# Side-chain swaps in a nanobody against a bacterial LACTB2 winged helix domain-containing protein

The surface that the nanobody covered on its target, a bacterial LACTB2 winged helix domain-containing protein, was mostly helical, with a stretch rich in lysine and arginine beside a patch of aliphatic and aromatic side chains. All structures and binding effects described here were computed, and however reasonable they seem, none was measured.

Target sequence, possibly a single domain of the protein: MVPSGHGEPIVDHVALIDDRIAKHERRKEKIYKLIAEQPRSGFELAQAIWGNVAVTQAFLTLSEVIGHADLLVNEGRVREAKDGEVVRYEATA

Starting nanobody: EVQLVESGGGLVQAGGSLRLSCVASGITVGTDTIAWYRQPPGNERDWVATIRVRGISYADSVKGRFTVSRDNAKNTLYLQMNSLEPEDTATYYCWDDDDWIWGQGTLVTVSS

Predicted complex (target, then binder):
Amino acid sequence: MVPSGHGEPIVDHVALIDDRIAKHERRKEKIYKLIAEQPRSGFELAQAIWGNVAVTQAFLTLSEVIGHADLLVNEGRVREAKDGEVVRYEATA
Amino acid sequence: EVQLVESGGGLVQAGGSLRLSCVASGITVGTDTIAWYRQPPGNERDWVATIRVRGISYADSVKGRFTVSRDNAKNTLYLQMNSLEPEDTATYYCWDDDDWIWGQGTLVTVSS
Repeated sequence: MVPSGHGEPIVDHVALIDDRIAKHERRKEKIYKLIAEQPRSGFELAQAIWGNVAVTQAFLTLSEVIGHADLLVNEGRVREAKDGEVVRYEATA
Repeated sequence: EVQLVESGGGLVQAGGSLRLSCVASGITVGTDTIAWYRQPPGNERDWVATIRVRGISYADSVKGRFTVSRDNAKNTLYLQMNSLEPEDTATYYCWDDDDWIWGQGTLVTVSS
């Protein structure tokens, strides 16, 4: 059905996918915990994770956190809230 | 528990060498993207080098002087620093990009 586009051995391919899924879940849960502590914007999340590296690498660090935060919104665990011009994520509980 | 612990820092004269270690527990160094950063006194944390499954990249300021390696049997990443200069004085941190964890840091002071 879906073509295998990699050409790697099937066993190695499955193990790599499983490992990435598990790490993706851990990252998503770290993002959730930060949002549950207090409402945070994408930039505030990036700063909480990378510190001042988020300032010098803003595009990359912001892209990483928004991806996980959007998953949490889709799961109903987090919502977006507008505070003036800034959008912050907050826990739905 | 996932931890990164740096060691090997100290005082060294300009032109000297040091090897830093980053020992990981709870993660496998050989499968993660891991980076070294450094924070000079009173300054921001700057990128130094990154090791991935596919390769290693270095900041221009350290190319040819610093070398990253890993020892999967010891779950350890190394930063070999040669031809050190006073501008290399900083606290050095390892960072696991897969799990988003910082180490505690190890101080390197390069005297002239």

Residues were numbered sequentially along each chain, without an antibody numbering scheme. At the start, aspartates in the binder's CDR1 and CDR3 loops paired with target Lys23, Arg26 and Arg27, while binder Trp95, Trp100 and Trp102 gathered around target Trp50. Each round made one swap in the incumbent, the best design so far.

1. W100L, in CDR3, made the nanobody far less likely to bind, by the model. Binder Trp100 had rested against target Arg27, Ile31, Ile49, Trp50 and His68, and with leucine no reliable placement emerged. Leucine is hydrophobic too, but probably could not fill the space of the broad indole ring. The starting design remained the incumbent.

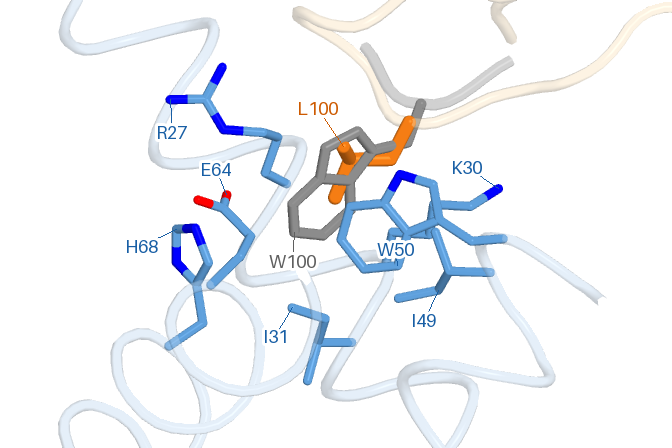
W100L near target Arg27, Ile31, Ile49, Trp50 and His68, with the old side chain gray, the new one orange and target residues blue. Throughout, dashed lines are the polar contacts of just the one model drawn; the text counts only contacts that most of the models share.

2. W95L, also in CDR3, left the modelled chance of binding about the same and was not kept. Binder Trp95 had leaned on target Trp50, which leucine only grazed. Binder Asp97 meanwhile traded its backbone hydrogen bond with target Arg27 for a hydrogen bond to Trp50, perhaps offsetting the lost packing.

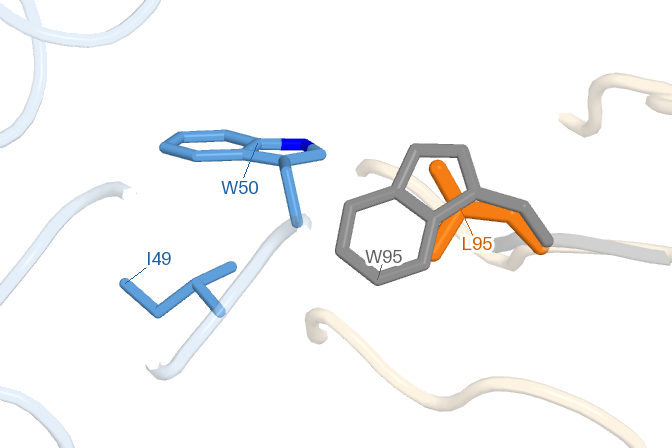
W95L beside target Ile49 and Trp50.

3. With D97Q in CDR3, the model judged binding more likely, and this design became the incumbent. Binder Asp97 had held target Arg27 through a salt bridge and a backbone hydrogen bond, whereas neutral glutamine merely brushed target Trp50. The pose shifted: binder Asp99 settled against target Lys23, binder Asp98 lost its packing and salt bridge there, and binder Arg45 lost its backbone hydrogen bond to target Asn52. These changes, mostly losses, did not explain the gain.

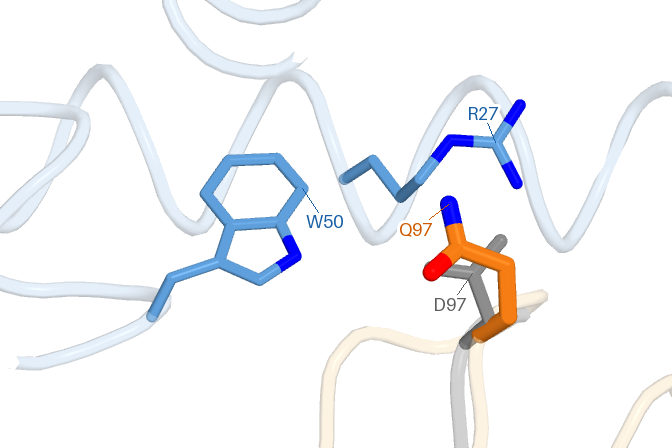
D97Q with target Arg27 and Trp50.

4. I27N, in CDR1, made no appreciable difference to predicted binding, so the incumbent stood. Binder Ile27 had only skimmed target Arg26, and the polar asparagine lay just as lightly against target Lys23 and Arg26. Binder Asp99 came away from Lys23 at no evident cost.

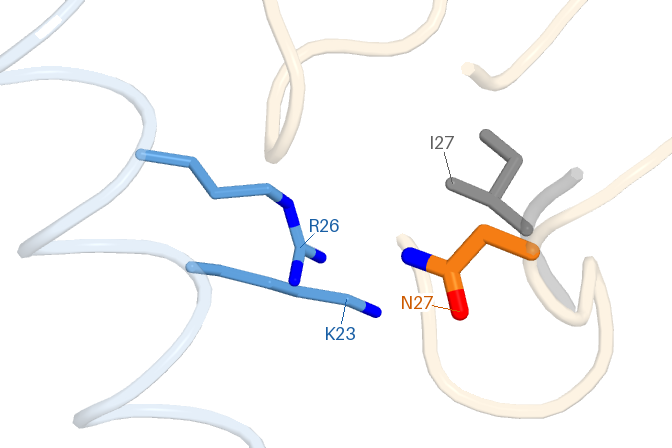
I27N near target Lys23 and Arg26.

5. The CDR3 swap D98A was far less likely to bind in the model and was dropped. Alanine preserved the backbone hydrogen bond to target Arg27 and packed against target Lys23, while binder Asp99 ceased to. So modest a change in contacts did not account for the large setback, although a small nonpolar group may have been a poor match for these charged surroundings.

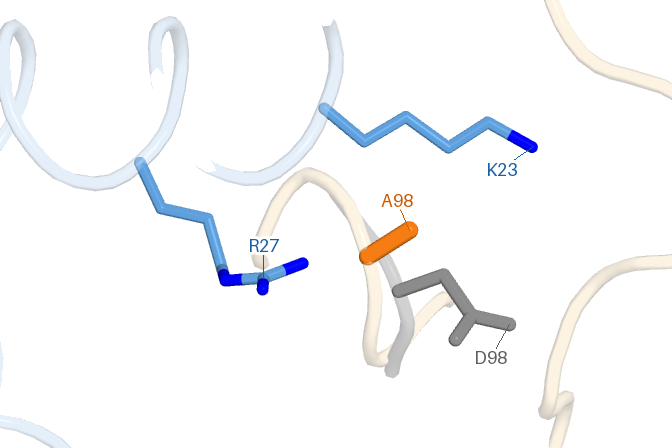
D98A beside target Lys23 and Arg27.

6. D32R, in CDR1, lowered the predicted likelihood of binding and was set aside. Binder Asp32 had formed a salt bridge with target Lys23, whereas arginine brought a positive charge close to target Arg26. Exchanging attraction for repulsion probably outweighed the backbone hydrogen bonds recovered from binder Arg45 to target Asn52 and from binder Gln97 to target Arg27.

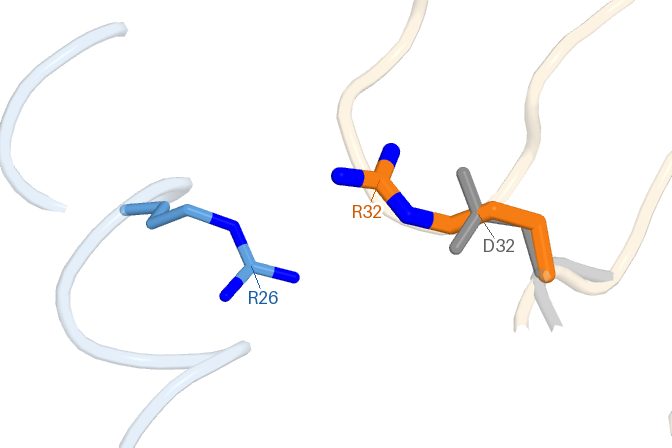
D32R near target Arg26, with the old binder laid onto the new pose.

7. After I101P in CDR3, binding was far less likely by the model, and isoleucine stayed. Binder Ile101 had hardly reached target Lys30, yet the variant could not be placed with confidence. Proline restricts the backbone and lacks an amide hydrogen, so it may have distorted the segment carrying binder Trp100 and Trp102.

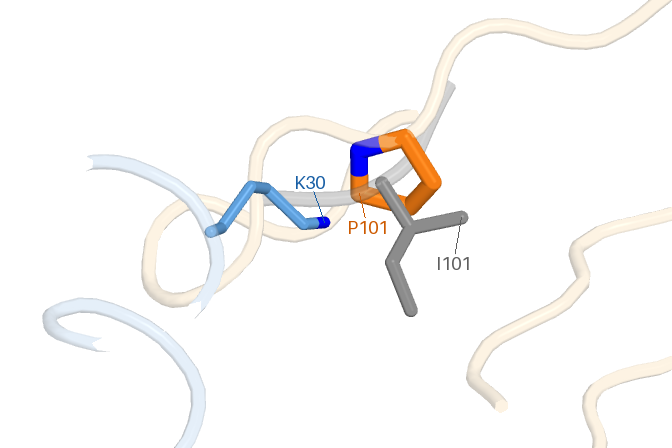
I101P near target Lys30, with the variant laid onto the earlier design's pose.

8. D99N, in CDR3, was predicted to be about as likely to bind as the incumbent and was not adopted. Binder Asp99 had made a salt bridge with target Arg26 and a backbone hydrogen bond to target Lys30. Asparagine gave up both, but hydrogen-bonded to Arg26 and still lay against target Lys23. A negative charge therefore seemed dispensable here.

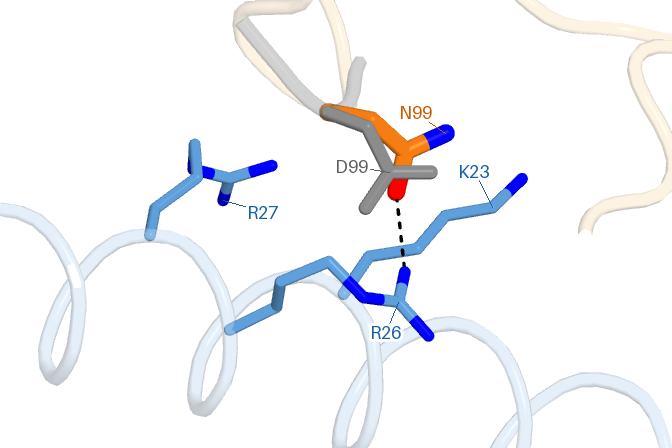
D99N among target Lys23, Arg26 and Arg27.

9. D98Q left the computed prospect of binding essentially level, and the incumbent was retained. Glutamine kept the backbone hydrogen bond to target Arg27 and stretched along target Arg20 and Lys23. Elsewhere, binder Thr31 met target Leu16, and binder Trp100 lost its packing against target Glu64. Unlike alanine, a neutral but polar side chain could apparently stand in for this aspartate.

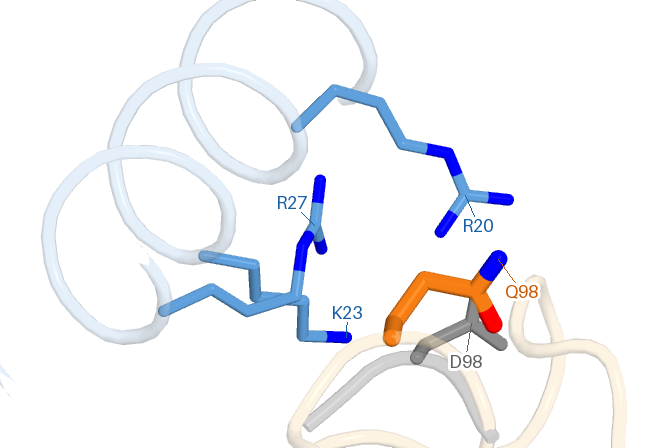
D98Q with target Arg20, Lys23 and Arg27.

10. D98E came out neither more nor less likely to bind, by the model, so aspartate remained. Glutamate, one methylene longer, maintained the backbone hydrogen bond to target Arg27 and added a salt bridge with it. An extra ion pair can yield little, since both charges must shed water to form it.

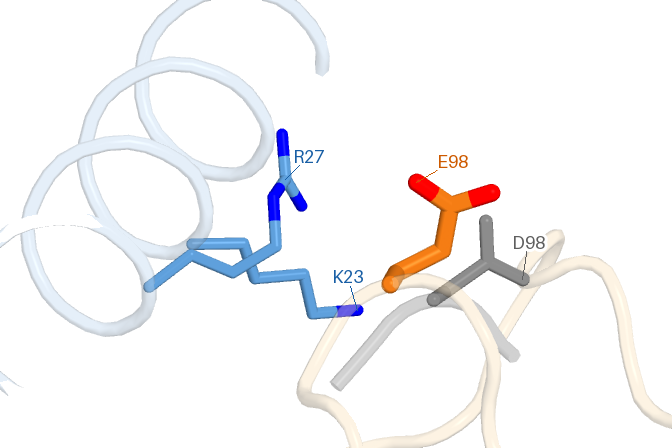
D98E beside target Lys23 and Arg27.

11. W100K sharply reduced the modelled likelihood of binding and was discarded. In the incumbent, binder Trp100 had nestled among target Arg27, Ile31, Ile49, Trp50, Glu64 and His68, with a backbone hydrogen bond to target Lys30. Lysine, like leucine earlier, gave no dependable pose. With both a charged and a hydrophobic replacement faring badly, the large aromatic ring appeared to be what mattered.

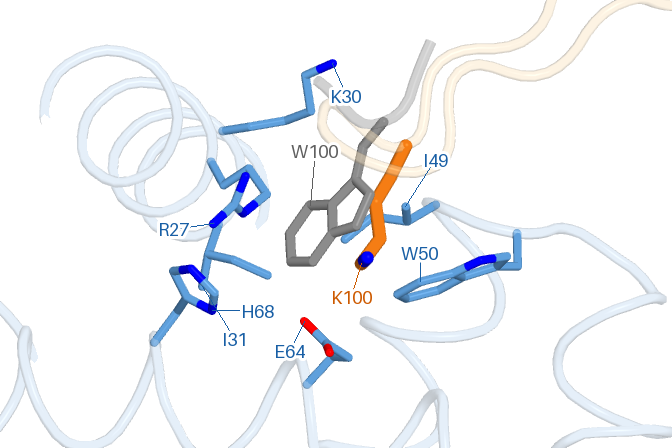
W100K among target Arg27, Ile31, Ile49, Trp50, Glu64 and His68, with the variant laid onto the earlier design's pose.

12. T31W, in CDR1, raised the predicted likelihood of binding and joined D97Q in the incumbent. Binder Thr31 had lacked a steady partner, but tryptophan spread over target Ala15, Leu16 and Asp19 and made a backbone hydrogen bond to target Arg20. Binder Asp32 also gained a salt bridge with Arg20, binder Tyr37 a hydrogen bond to target Gln57, and binder Asp98 packing against target Lys23. Covering an unused, partly hydrophobic piece of helix plausibly drove the improvement.

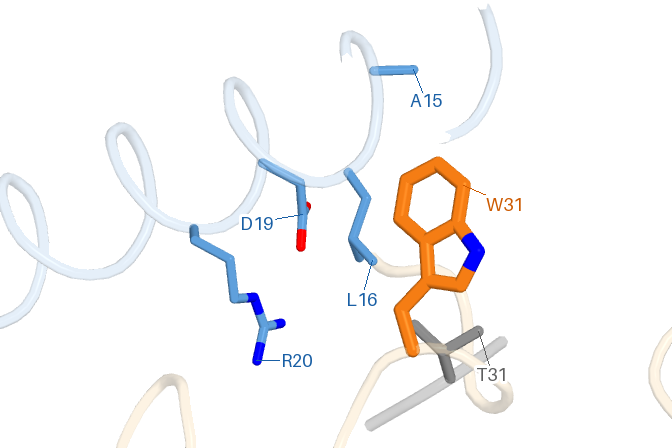
T31W with target Ala15, Leu16, Asp19 and Arg20.

13. The model found D99L more likely to bind, and the swap was carried forward. Binder Asp99 had by then formed salt bridges with target Lys23 and Arg26, and leucine surrendered both while staying packed against Lys23. In CDR1, binder Ile27 closed onto Lys23 and Arg26, and binder Thr28 made a backbone hydrogen bond to Lys23, although a few contacts lapsed, including the bond from binder Trp31 to target Arg20. Lysine and arginine have hydrocarbon stems, and covering these may have been worth more than pairing with their charged tips.

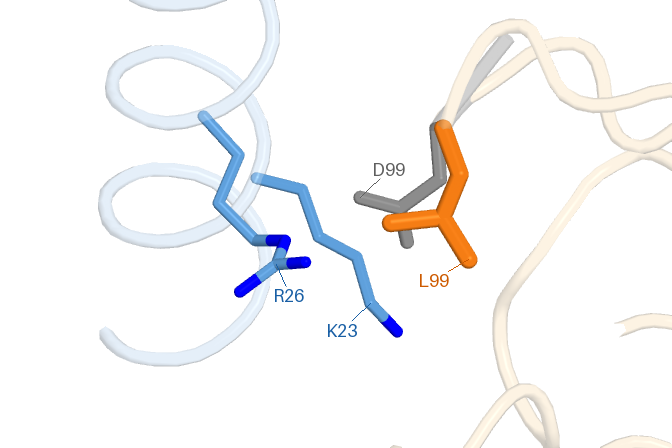
D99L beside target Lys23 and Arg26.

14. L99Y produced a design far less likely to bind, by the model, and leucine was kept. Tyrosine touched target Arg26 as well as Lys23, but binder Ile27 lost its packing on both, and binder Thr28 lost its hydrogen bond. The bulkier ring may have crowded CDR1 away from the helix, a cost that new packing by binder Asp98 and Trp100 evidently did not repay.

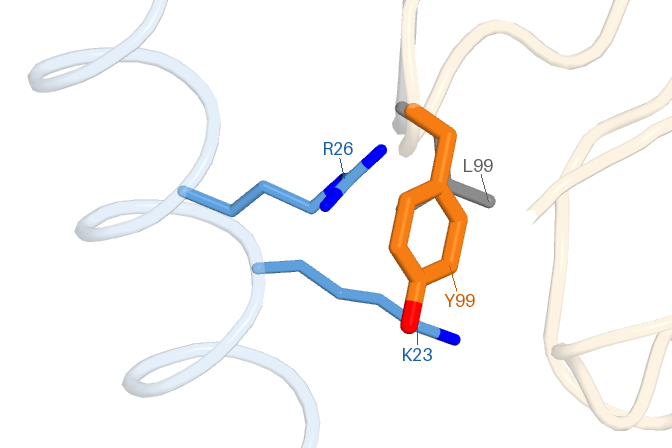
L99Y with target Lys23 and Arg26.

15. D98E, tried on the current incumbent, made predicted binding less likely and was not retained. Binder Asp98 now formed salt bridges with both target Arg20 and Arg27, whereas glutamate paired only with Arg27. The contacts of binder Ile27 and Thr28 also vanished, though others returned at target Arg20 and Asn52. A swap that was neutral in round 10 thus carried a cost, perhaps because the rearranged interface suited the shorter acid.

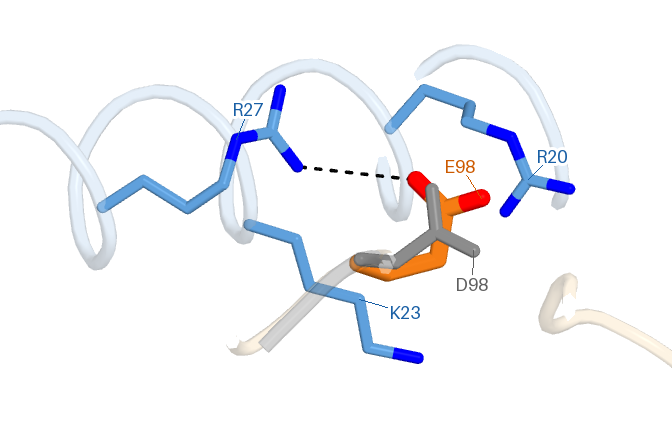
D98E among target Arg20, Lys23 and Arg27.

16. With G30A in CDR1, the computed chance of binding fell, leaving the incumbent in place. Neither glycine nor alanine had a lasting contact with the target. Binder Ile27 and Thr28 nevertheless lost their hold on the helix, while binder Leu99 reached target Arg26 and binder Glu44 met target Asn52. Glycine may have allowed a loop shape that alanine disfavored.

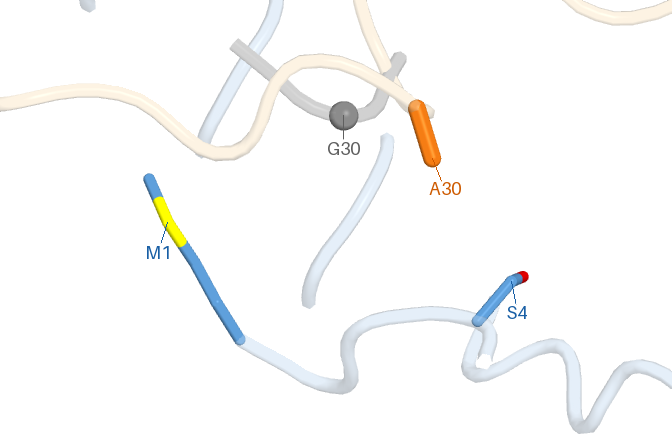
G30A with target Met1 and Ser4.

The best design overall came from round 13 and carried T31W/D97Q/D99L. By the model, it was far more likely to bind than the starting nanobody, and its interface was predicted with confidence.

Final nanobody: EVQLVESGGGLVQAGGSLRLSCVASGITVGWDTIAWYRQPPGNERDWVATIRVRGISYADSVKGRFTVSRDNAKNTLYLQMNSLEPEDTATYYCWDQDLWIWGQGTLVTVSS

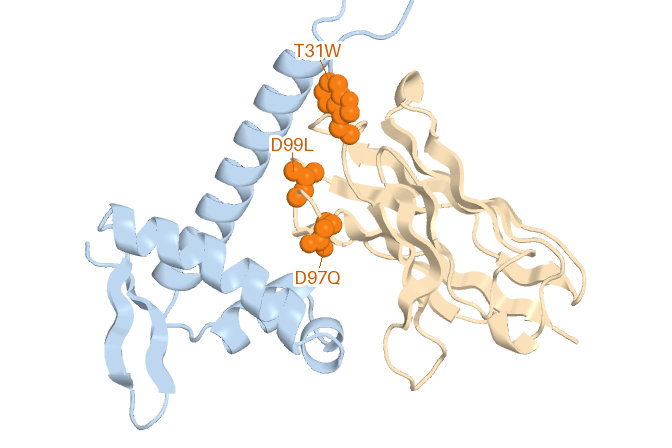
The whole final complex, with the target pale blue, the binder pale orange and the side chains of T31W/D97Q/D99L as orange spheres.

For this target, the predictions favored two aromatic anchors: binder Trp100 against target Ile31, Ile49, Trp50 and His68, and binder Trp31 over target Ala15, Leu16 and Asp19. Binder Trp95 tolerated leucine, while framework Tyr37 and Trp102 covered target Val53 but were never varied.

Along the target's basic stretch, acids were favored selectively. Binder Asp32 paired with target Arg20 and Lys23, and binder Asp98 with target Arg20 and Arg27. Position 98 accepted other polar residues early on, but preferred aspartate to glutamate in the final setting. Binder position 97 did better with neutral glutamine, and position 99 with a medium-sized hydrophobic leucine, which shared target Lys23 with binder Ile27 and Thr28.

On the binder, the predictions argued against replacing Trp100, or placing a positive charge at 32, alanine at 98 or tyrosine at 99. They also disfavored proline at 101 and alanine in place of Gly30, two positions that had little contact with the target but probably shaped the loops that met it.